Single and paired changes to a nanobody designed against FliT

The target is the flagellar protein FliT from Aliamphritea: MIDALRKILQLSEQILEAAEAQNWQAVETLQQQRELASEETKLTDVPQDKDTSLQAEDLIRHISQIDEKSLVLIEANRQELIKEKLQSNKRNKMARAYQNQPKY

The starting nanobody, numbered sequentially along its chain, is: EVQLQESGGGLVQAGGSLRLSCAASGRTGILKAMGWFRQAPGKEREFVAEIFLGIGVTYYADSVKGRFTISRDNAKNTVYLQMNSLKPEDTAVYYCAARDGFFSRYDYWGQGTQVTVSS

Predicted complex (target, then binder):
Amino acid sequence: MIDALRKILQLSEQILEAAEAQNWQAVETLQQQRELASEETKLTDVPQDKDTSLQAEDLIRHISQIDEKSLVLIEANRQELIKEKLQSNKRNKMARAYQNQPKY
Amino acid sequence: EVQLQESGGGLVQAGGSLRLSCAASGRTGILKAMGWFRQAPGKEREFVAEIFLGIGVTYYADSVKGRFTISRDNAKNTVYLQMNSLKPEDTAVYYCAARDGFFSRYDYWGQGTQVTVSS
């Protein structure tokens, strides 16, 4: 579980960096990689010891804070594309794919 | 399979309070987080709050911070949304949702419960 959460954290940091750089292709690719890492957590046992549980809590809080920042940038880009009515199949696909994730 | 059932919606005056409940049944042991989303007429569904079931970490949309509290009852597989200081803009259908991986997609959804806040 902790290793999967660290991988998710690393990918979430990379997503934020890519969004800040307006590299929407990289955001889409990194989101797909993060989804695969998240799928690995479906089979993970819940930690029983206090130290591992505290590490998981810290990782989850950190991932959630990063995701909030990334969502602001990604949503702003989606709204700009809608307003300008410019057609980029890649950007439109990226924005629509993100709608199926929790909005923080 | 997981089933989610919301309850506690209704009509309330601005400044009032409601408590929503979401009972999970079926294979609930696979769930990693449960949360609440809402959808007002003509708007996209938006995130409201989430709780991670194993560790109890909570997260809130900025629009509801300080007014709404998500909590859970471990013994009943039930999460609650306490909504205080309600505003007309909180009027929406509120959906319970759940996910079976940490930060995975929310794949399990309830049918929704209407919350109407009158001025």

All structures and binding outcomes here are computed rather than measured, and reflect how a structure prediction model rates each variant's interface.

Round 1 combines V57H and F103W, which are predicted to make the binder worse at holding the target. In the parent sequence, V57 in CDR2 lies against target E57, I60 and R61, while F103 in CDR3 sits among target L5, I8, I60 and I63. Both replacements are larger and may crowd these sites, but the variant cannot be placed reliably and neither change is tested alone.

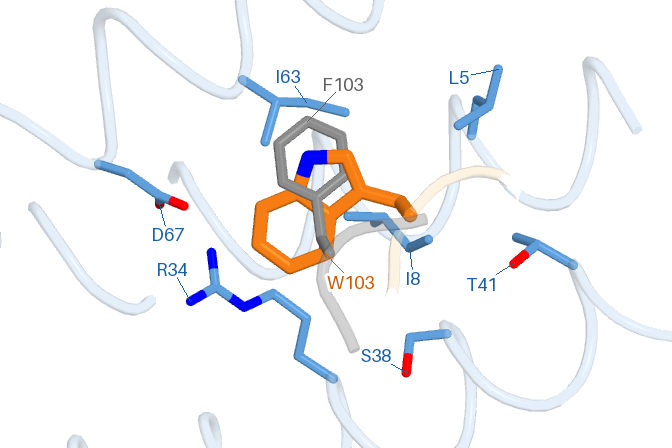
F103W is shown with the old side chain in gray, the new one in orange, and target residues including L5, I8 and I63 in blue. Each close-up shows one of several predicted models, with close polar atoms joined by dashes; the discussion ignores those that don't recur across predictions.

In round 2, the predicted effect of F52M with V57Y is much weaker binding. The parent's F52, also in CDR2, shares target I60 with V57. Replacing a rigid ring with a flexible chain while enlarging its neighbor may disturb that shared packing, although no dependable structure is available to show this.

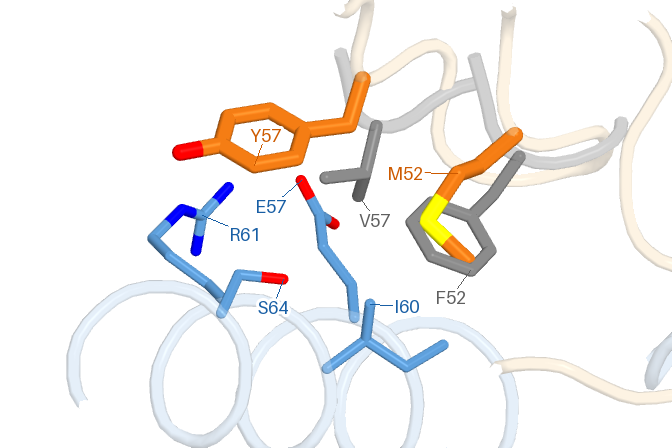
V57Y and F52M are shown near target E57, I60, R61 and S64.

In round 3, the model indicates that F103L greatly weakens the interface. The binding geometry becomes uncertain even though leucine is hydrophobic. This single change suggests that the target's cluster of leucine and isoleucines needs the size or flat shape of the phenyl ring.

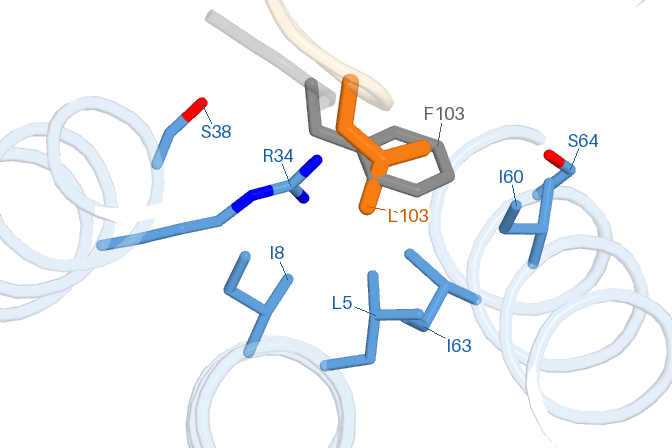
F103L is shown among target L5, I8, I60 and I63.

Round 4 evaluates D100V with F103R, and the result is a far looser predicted binder than the parent sequence. Valine cannot form the salt bridge that binder D100 makes with target K42, and arginine brings a charge to a position with hydrophobic partners. Either could account for the lack of a well-defined complex.

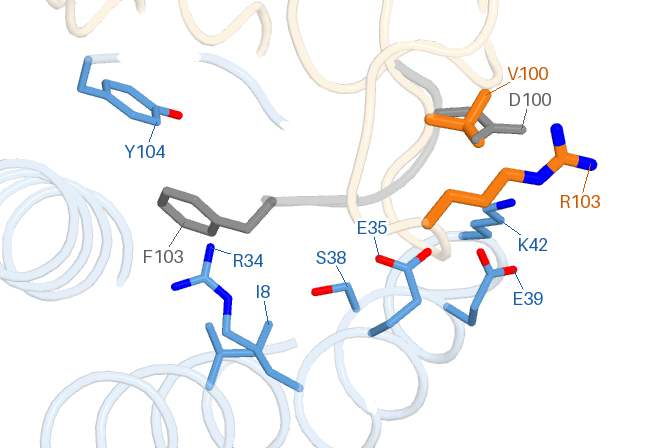
F103R and D100V are overlaid on the parent's pose near target R34, S38, E39 and K42.

In round 5, F103M and S104A together make the nanobody bind much worse in the prediction, with no settled orientation on the target. The parent's S104 only grazes target S38 and K42. The loss of the ring at 103 is therefore the more plausible cause, though the pairing prevents a firm assignment.

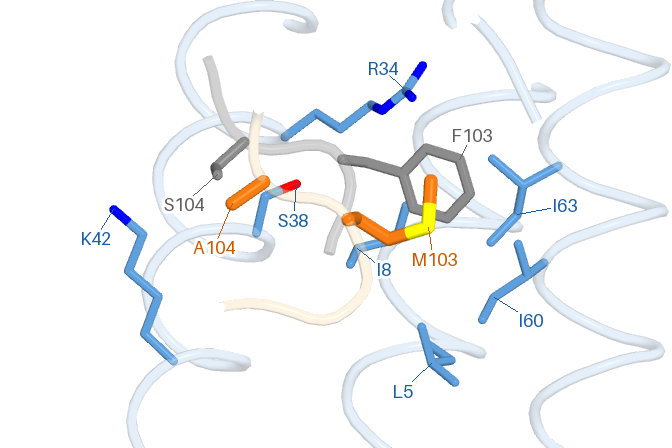
F103M and S104A are shown near target L5, I8, S38, K42 and I60.

Round 6 pairs F103Y with Y106L, and the predicted hold on the target falls sharply. Tyrosine keeps the ring at 103 but adds a hydroxyl that may be poorly accommodated among nonpolar side chains. Binder Y106, which rests against target P102 in the parent, also loses its ring. The model finds no convincing arrangement from which to separate these effects.

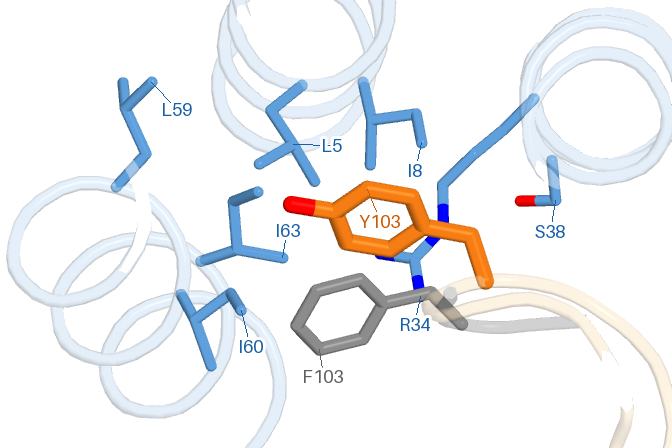
F103Y is overlaid on the parent's pose near target L5, I8, L59, I60 and I63.

In round 7, F103V with Y106K is expected to make binding much weaker. Valine is probably too short to span the target residues that F103 reaches, and lysine replaces the aromatic partner of target P102 with a charged chain. The variant's contacts cannot be determined.

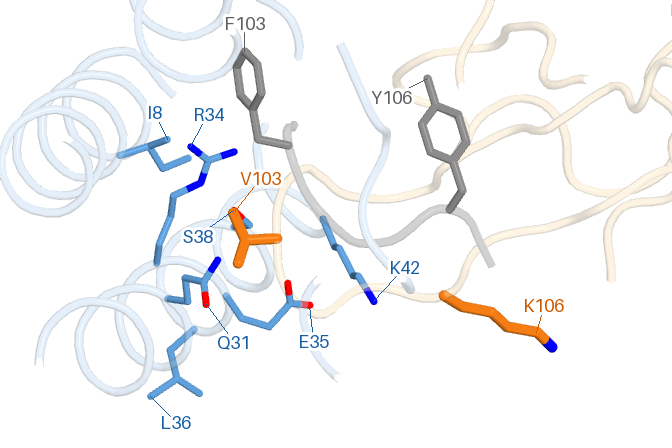
F103V and Y106K are overlaid on the parent's pose near target I8, R34, E35 and S38.

In round 8, the model finds that F52L severely weakens the interface and leaves the binder's position unresolved. Target I60 is the only packing partner of the parent's F52, yet a smaller hydrophobic side chain does not substitute. The ring may provide a broad face for I60, or help to shape CDR2.

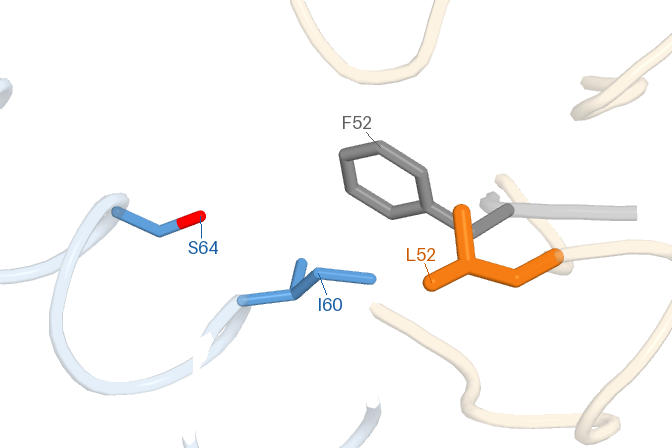
F52L is shown beside target I60 and S64.

Round 9 tests T58S with G101Y, giving a far looser modelled binder with no trustworthy pose. In the parent, T58 lightly touches target R61, and G101 lies close to target S38, T41 and K42. A bulky ring in place of glycine might hinder the approach of CDR3 to that helix, but the smaller change at 58 may contribute too.

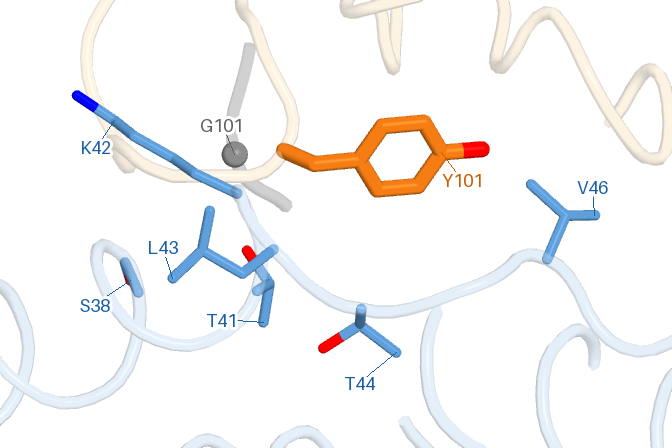
G101Y is overlaid on the parent's pose near target S38, T41 and K42.

In round 10, R105F leaves predicted binding about the same. The parent's R105, in CDR3, only brushes target E35 and N100, whereas F105 packs against E35 and hydrogen bonds to it through the backbone. Binder K32 also gains packing with target K42, while binder R99 approaches the similarly charged target R34. These contacts bring no net benefit, and the change is not retained.

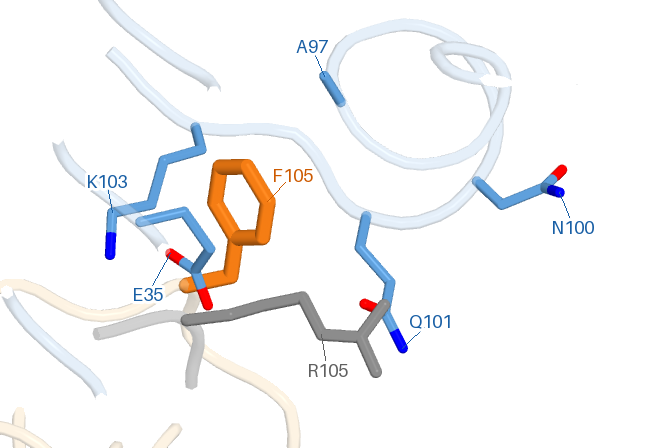
R105F is shown near target E35, N100 and Q101.

Round 11 introduces F52Q and V57F, which according to the prediction make the binder much worse at holding the target. No reliable complex emerges. Glutamine offers target I60 a polar partner, and a ring at binder position 57 evidently does not make up for the one removed from 52.

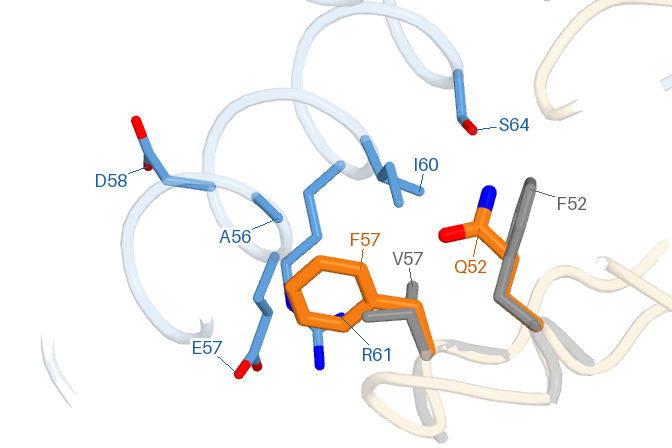
V57F and F52Q are overlaid on the parent's pose near target E57, I60 and R61.

In round 12, the predicted effect of F52L with I55L is much weaker binding, again without a defined pose. The parent's I55 contacts target E57 and I60 from CDR2. Because F52L alone already causes a large predicted loss, this round shows only that I55L does not rescue it.

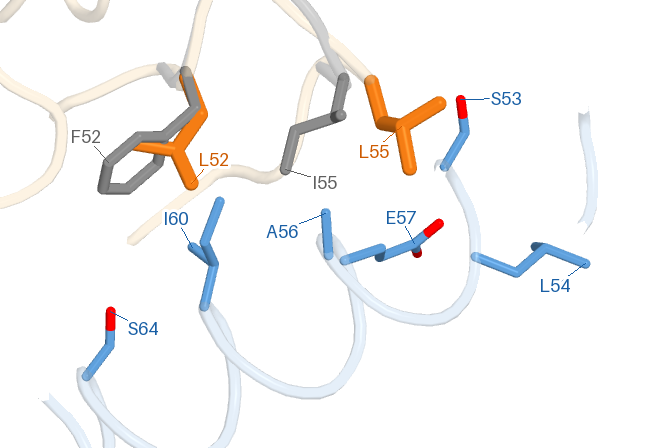
I55L and F52L are overlaid on the parent's pose near target A56, E57 and I60.

In round 13, the model indicates that F52I weakens the interface. The binder still docks, but I52 makes only marginal contact with target I60. Binder V57 also loses its packing on I60, and binder K32 loses a hydrogen bond to the backbone of target K42. Together with F52L, this suggests that the ring supports the surrounding interface in a way that branched aliphatic side chains do not.

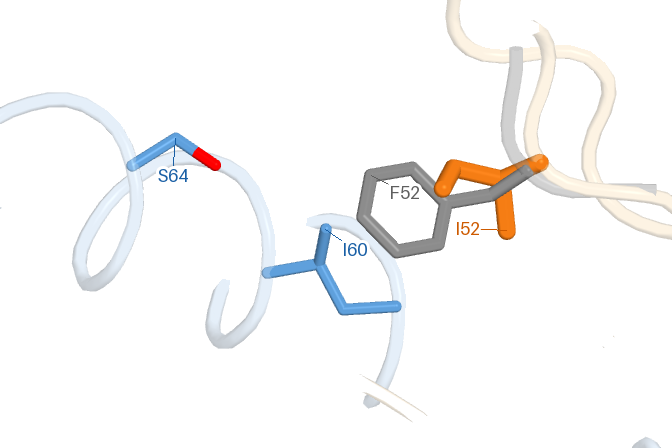
F52I is shown beside target I60 and S64.

Round 14 evaluates F52Y with F103K, and the result is a far looser predicted binder that cannot be positioned with confidence. Both changes add polarity where the parent meets target I60. Lysine is probably the poorer fit, given the hydrophobic surroundings of F103, so tolerance for tyrosine at 52 remains unknown.

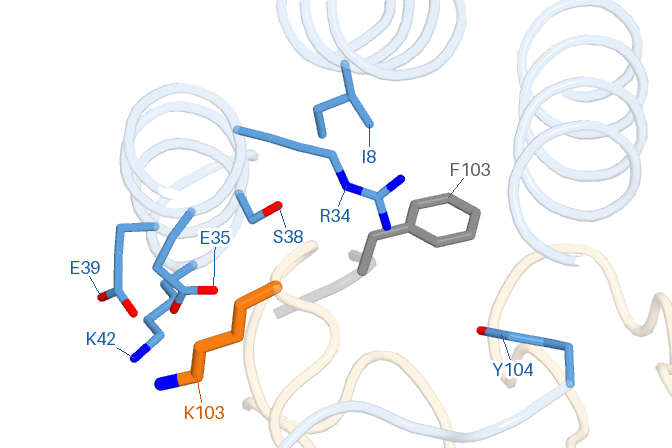
F103K is overlaid on the parent's pose near target I8, R34, E35 and S38.

In round 15, F102M makes the nanobody bind much better in the prediction. Like the phenylalanine it replaces in CDR3, M102 packs against target M1, L5, T41 and I60. It keeps the backbone hydrogen bond to T41 but loses the one to S38. Elsewhere, binder I55 gains contact with target V46, and binder K32 and R99 meet target K42 and R34 as in round 10. These differences do not readily explain so large a gain, though flexible methionine may settle into the site more easily than a ring. This variant becomes the parent sequence.

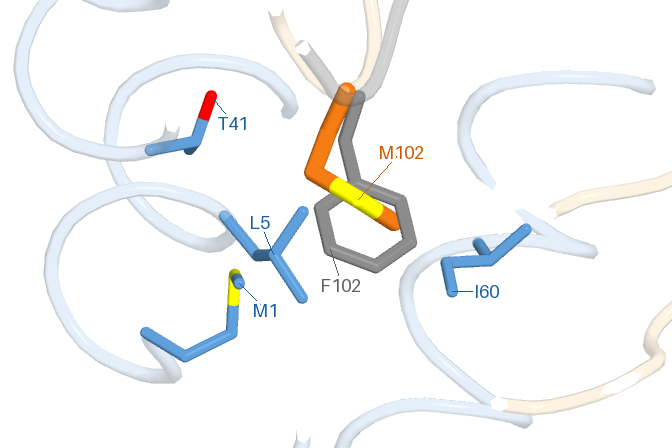
F102M is shown among target M1, L5, T41 and I60.

Round 16 adds D100E and G101E, which are predicted to make the binder better at holding the target. E100 has no consistent target contact, and the salt bridge to target K42 passes from D100 to E101. E101 also packs along target S38, E39 and K42, despite sharing a negative charge with E39. In the binder framework, F37, E44 and R45 gain contacts with target L71, A76 and E75, respectively. Binder K32 loses hydrogen bonds to the target backbone at T41 and T44, and binder I55 leaves target V46. The relocated salt bridge and wider framework contact may outweigh those losses, but neither change can be credited alone. Both are carried into the parent sequence.

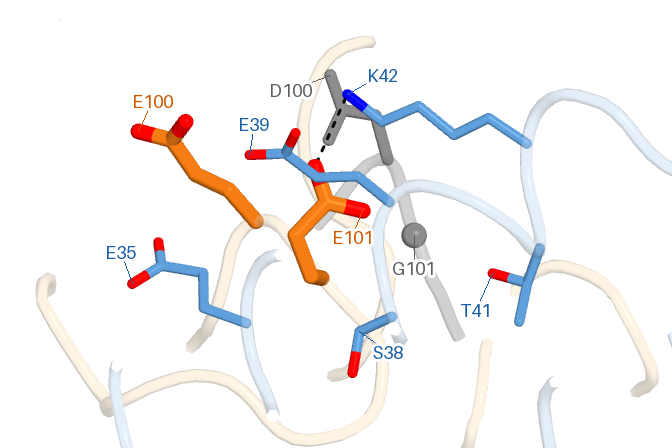
G101E and D100E are shown near target S38, E39, T41 and K42.

In round 17, L53V with V57Y is expected to make binding weaker. Binder position 53 has no persistent target contact before or after the change. Y57 keeps valine's contacts with target E57 and I60 but loses R61. Binder I55 also comes away from I60, and the backbone hydrogen bond from binder T58 to R61 disappears. The larger ring may displace CDR2, although an indirect effect of L53V is possible. The parent sequence is kept.

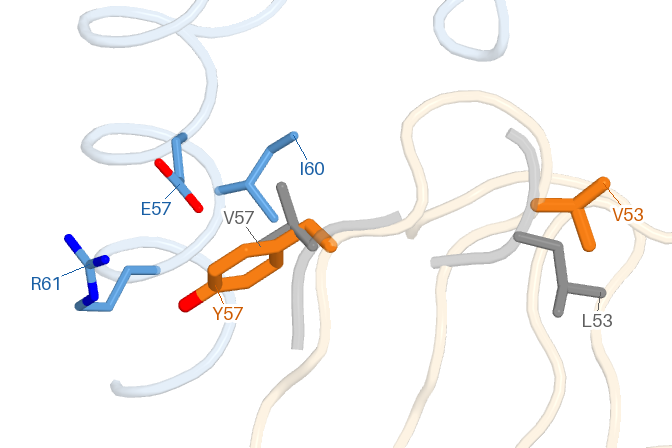
V57Y and L53V are shown with target E57, I60 and R61.

The best design carries D100E, G101E and F102M, and is predicted to bind far better than the starting nanobody, with a confidently modelled interface. Its sequence is: EVQLQESGGGLVQAGGSLRLSCAASGRTGILKAMGWFRQAPGKEREFVAEIFLGIGVTYYADSVKGRFTISRDNAKNTVYLQMNSLKPEDTAVYYCAAREEMFSRYDYWGQGTQVTVSS

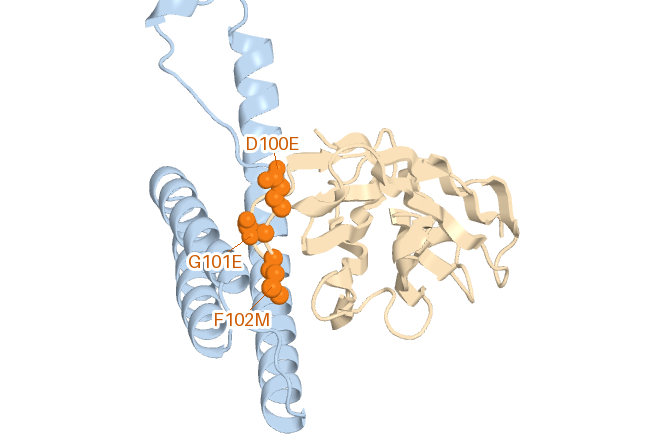
The final complex is shown with the target in pale blue, the binder in pale orange and the changed side chains as orange spheres.

The predictions favor a binder that gathers hydrophobic side chains around target I60, which in the final design contacts binder F52, I55, V57, M102 and F103. Phenylalanine is preferred at 52 and at 103, where it also reaches target I8, R34 and I63, while methionine is preferred over phenylalanine at 102. Along the edge of this patch, the favored design pairs E100 with E101, the latter forming a salt bridge with target K42. It also has binder R99 bridging to target D67, Y59 hydrogen bonding to target E68 and R45 bridging to target E75, although these three binder positions are not varied.

The predictions argue most directly against aliphatic replacements for F52 and F103. Every other substitution tried at those positions also fares worse in the model, as do larger rings at 57 and tyrosine at 101, but that evidence comes from paired changes. Extra packing at position 105 offers no predicted advantage.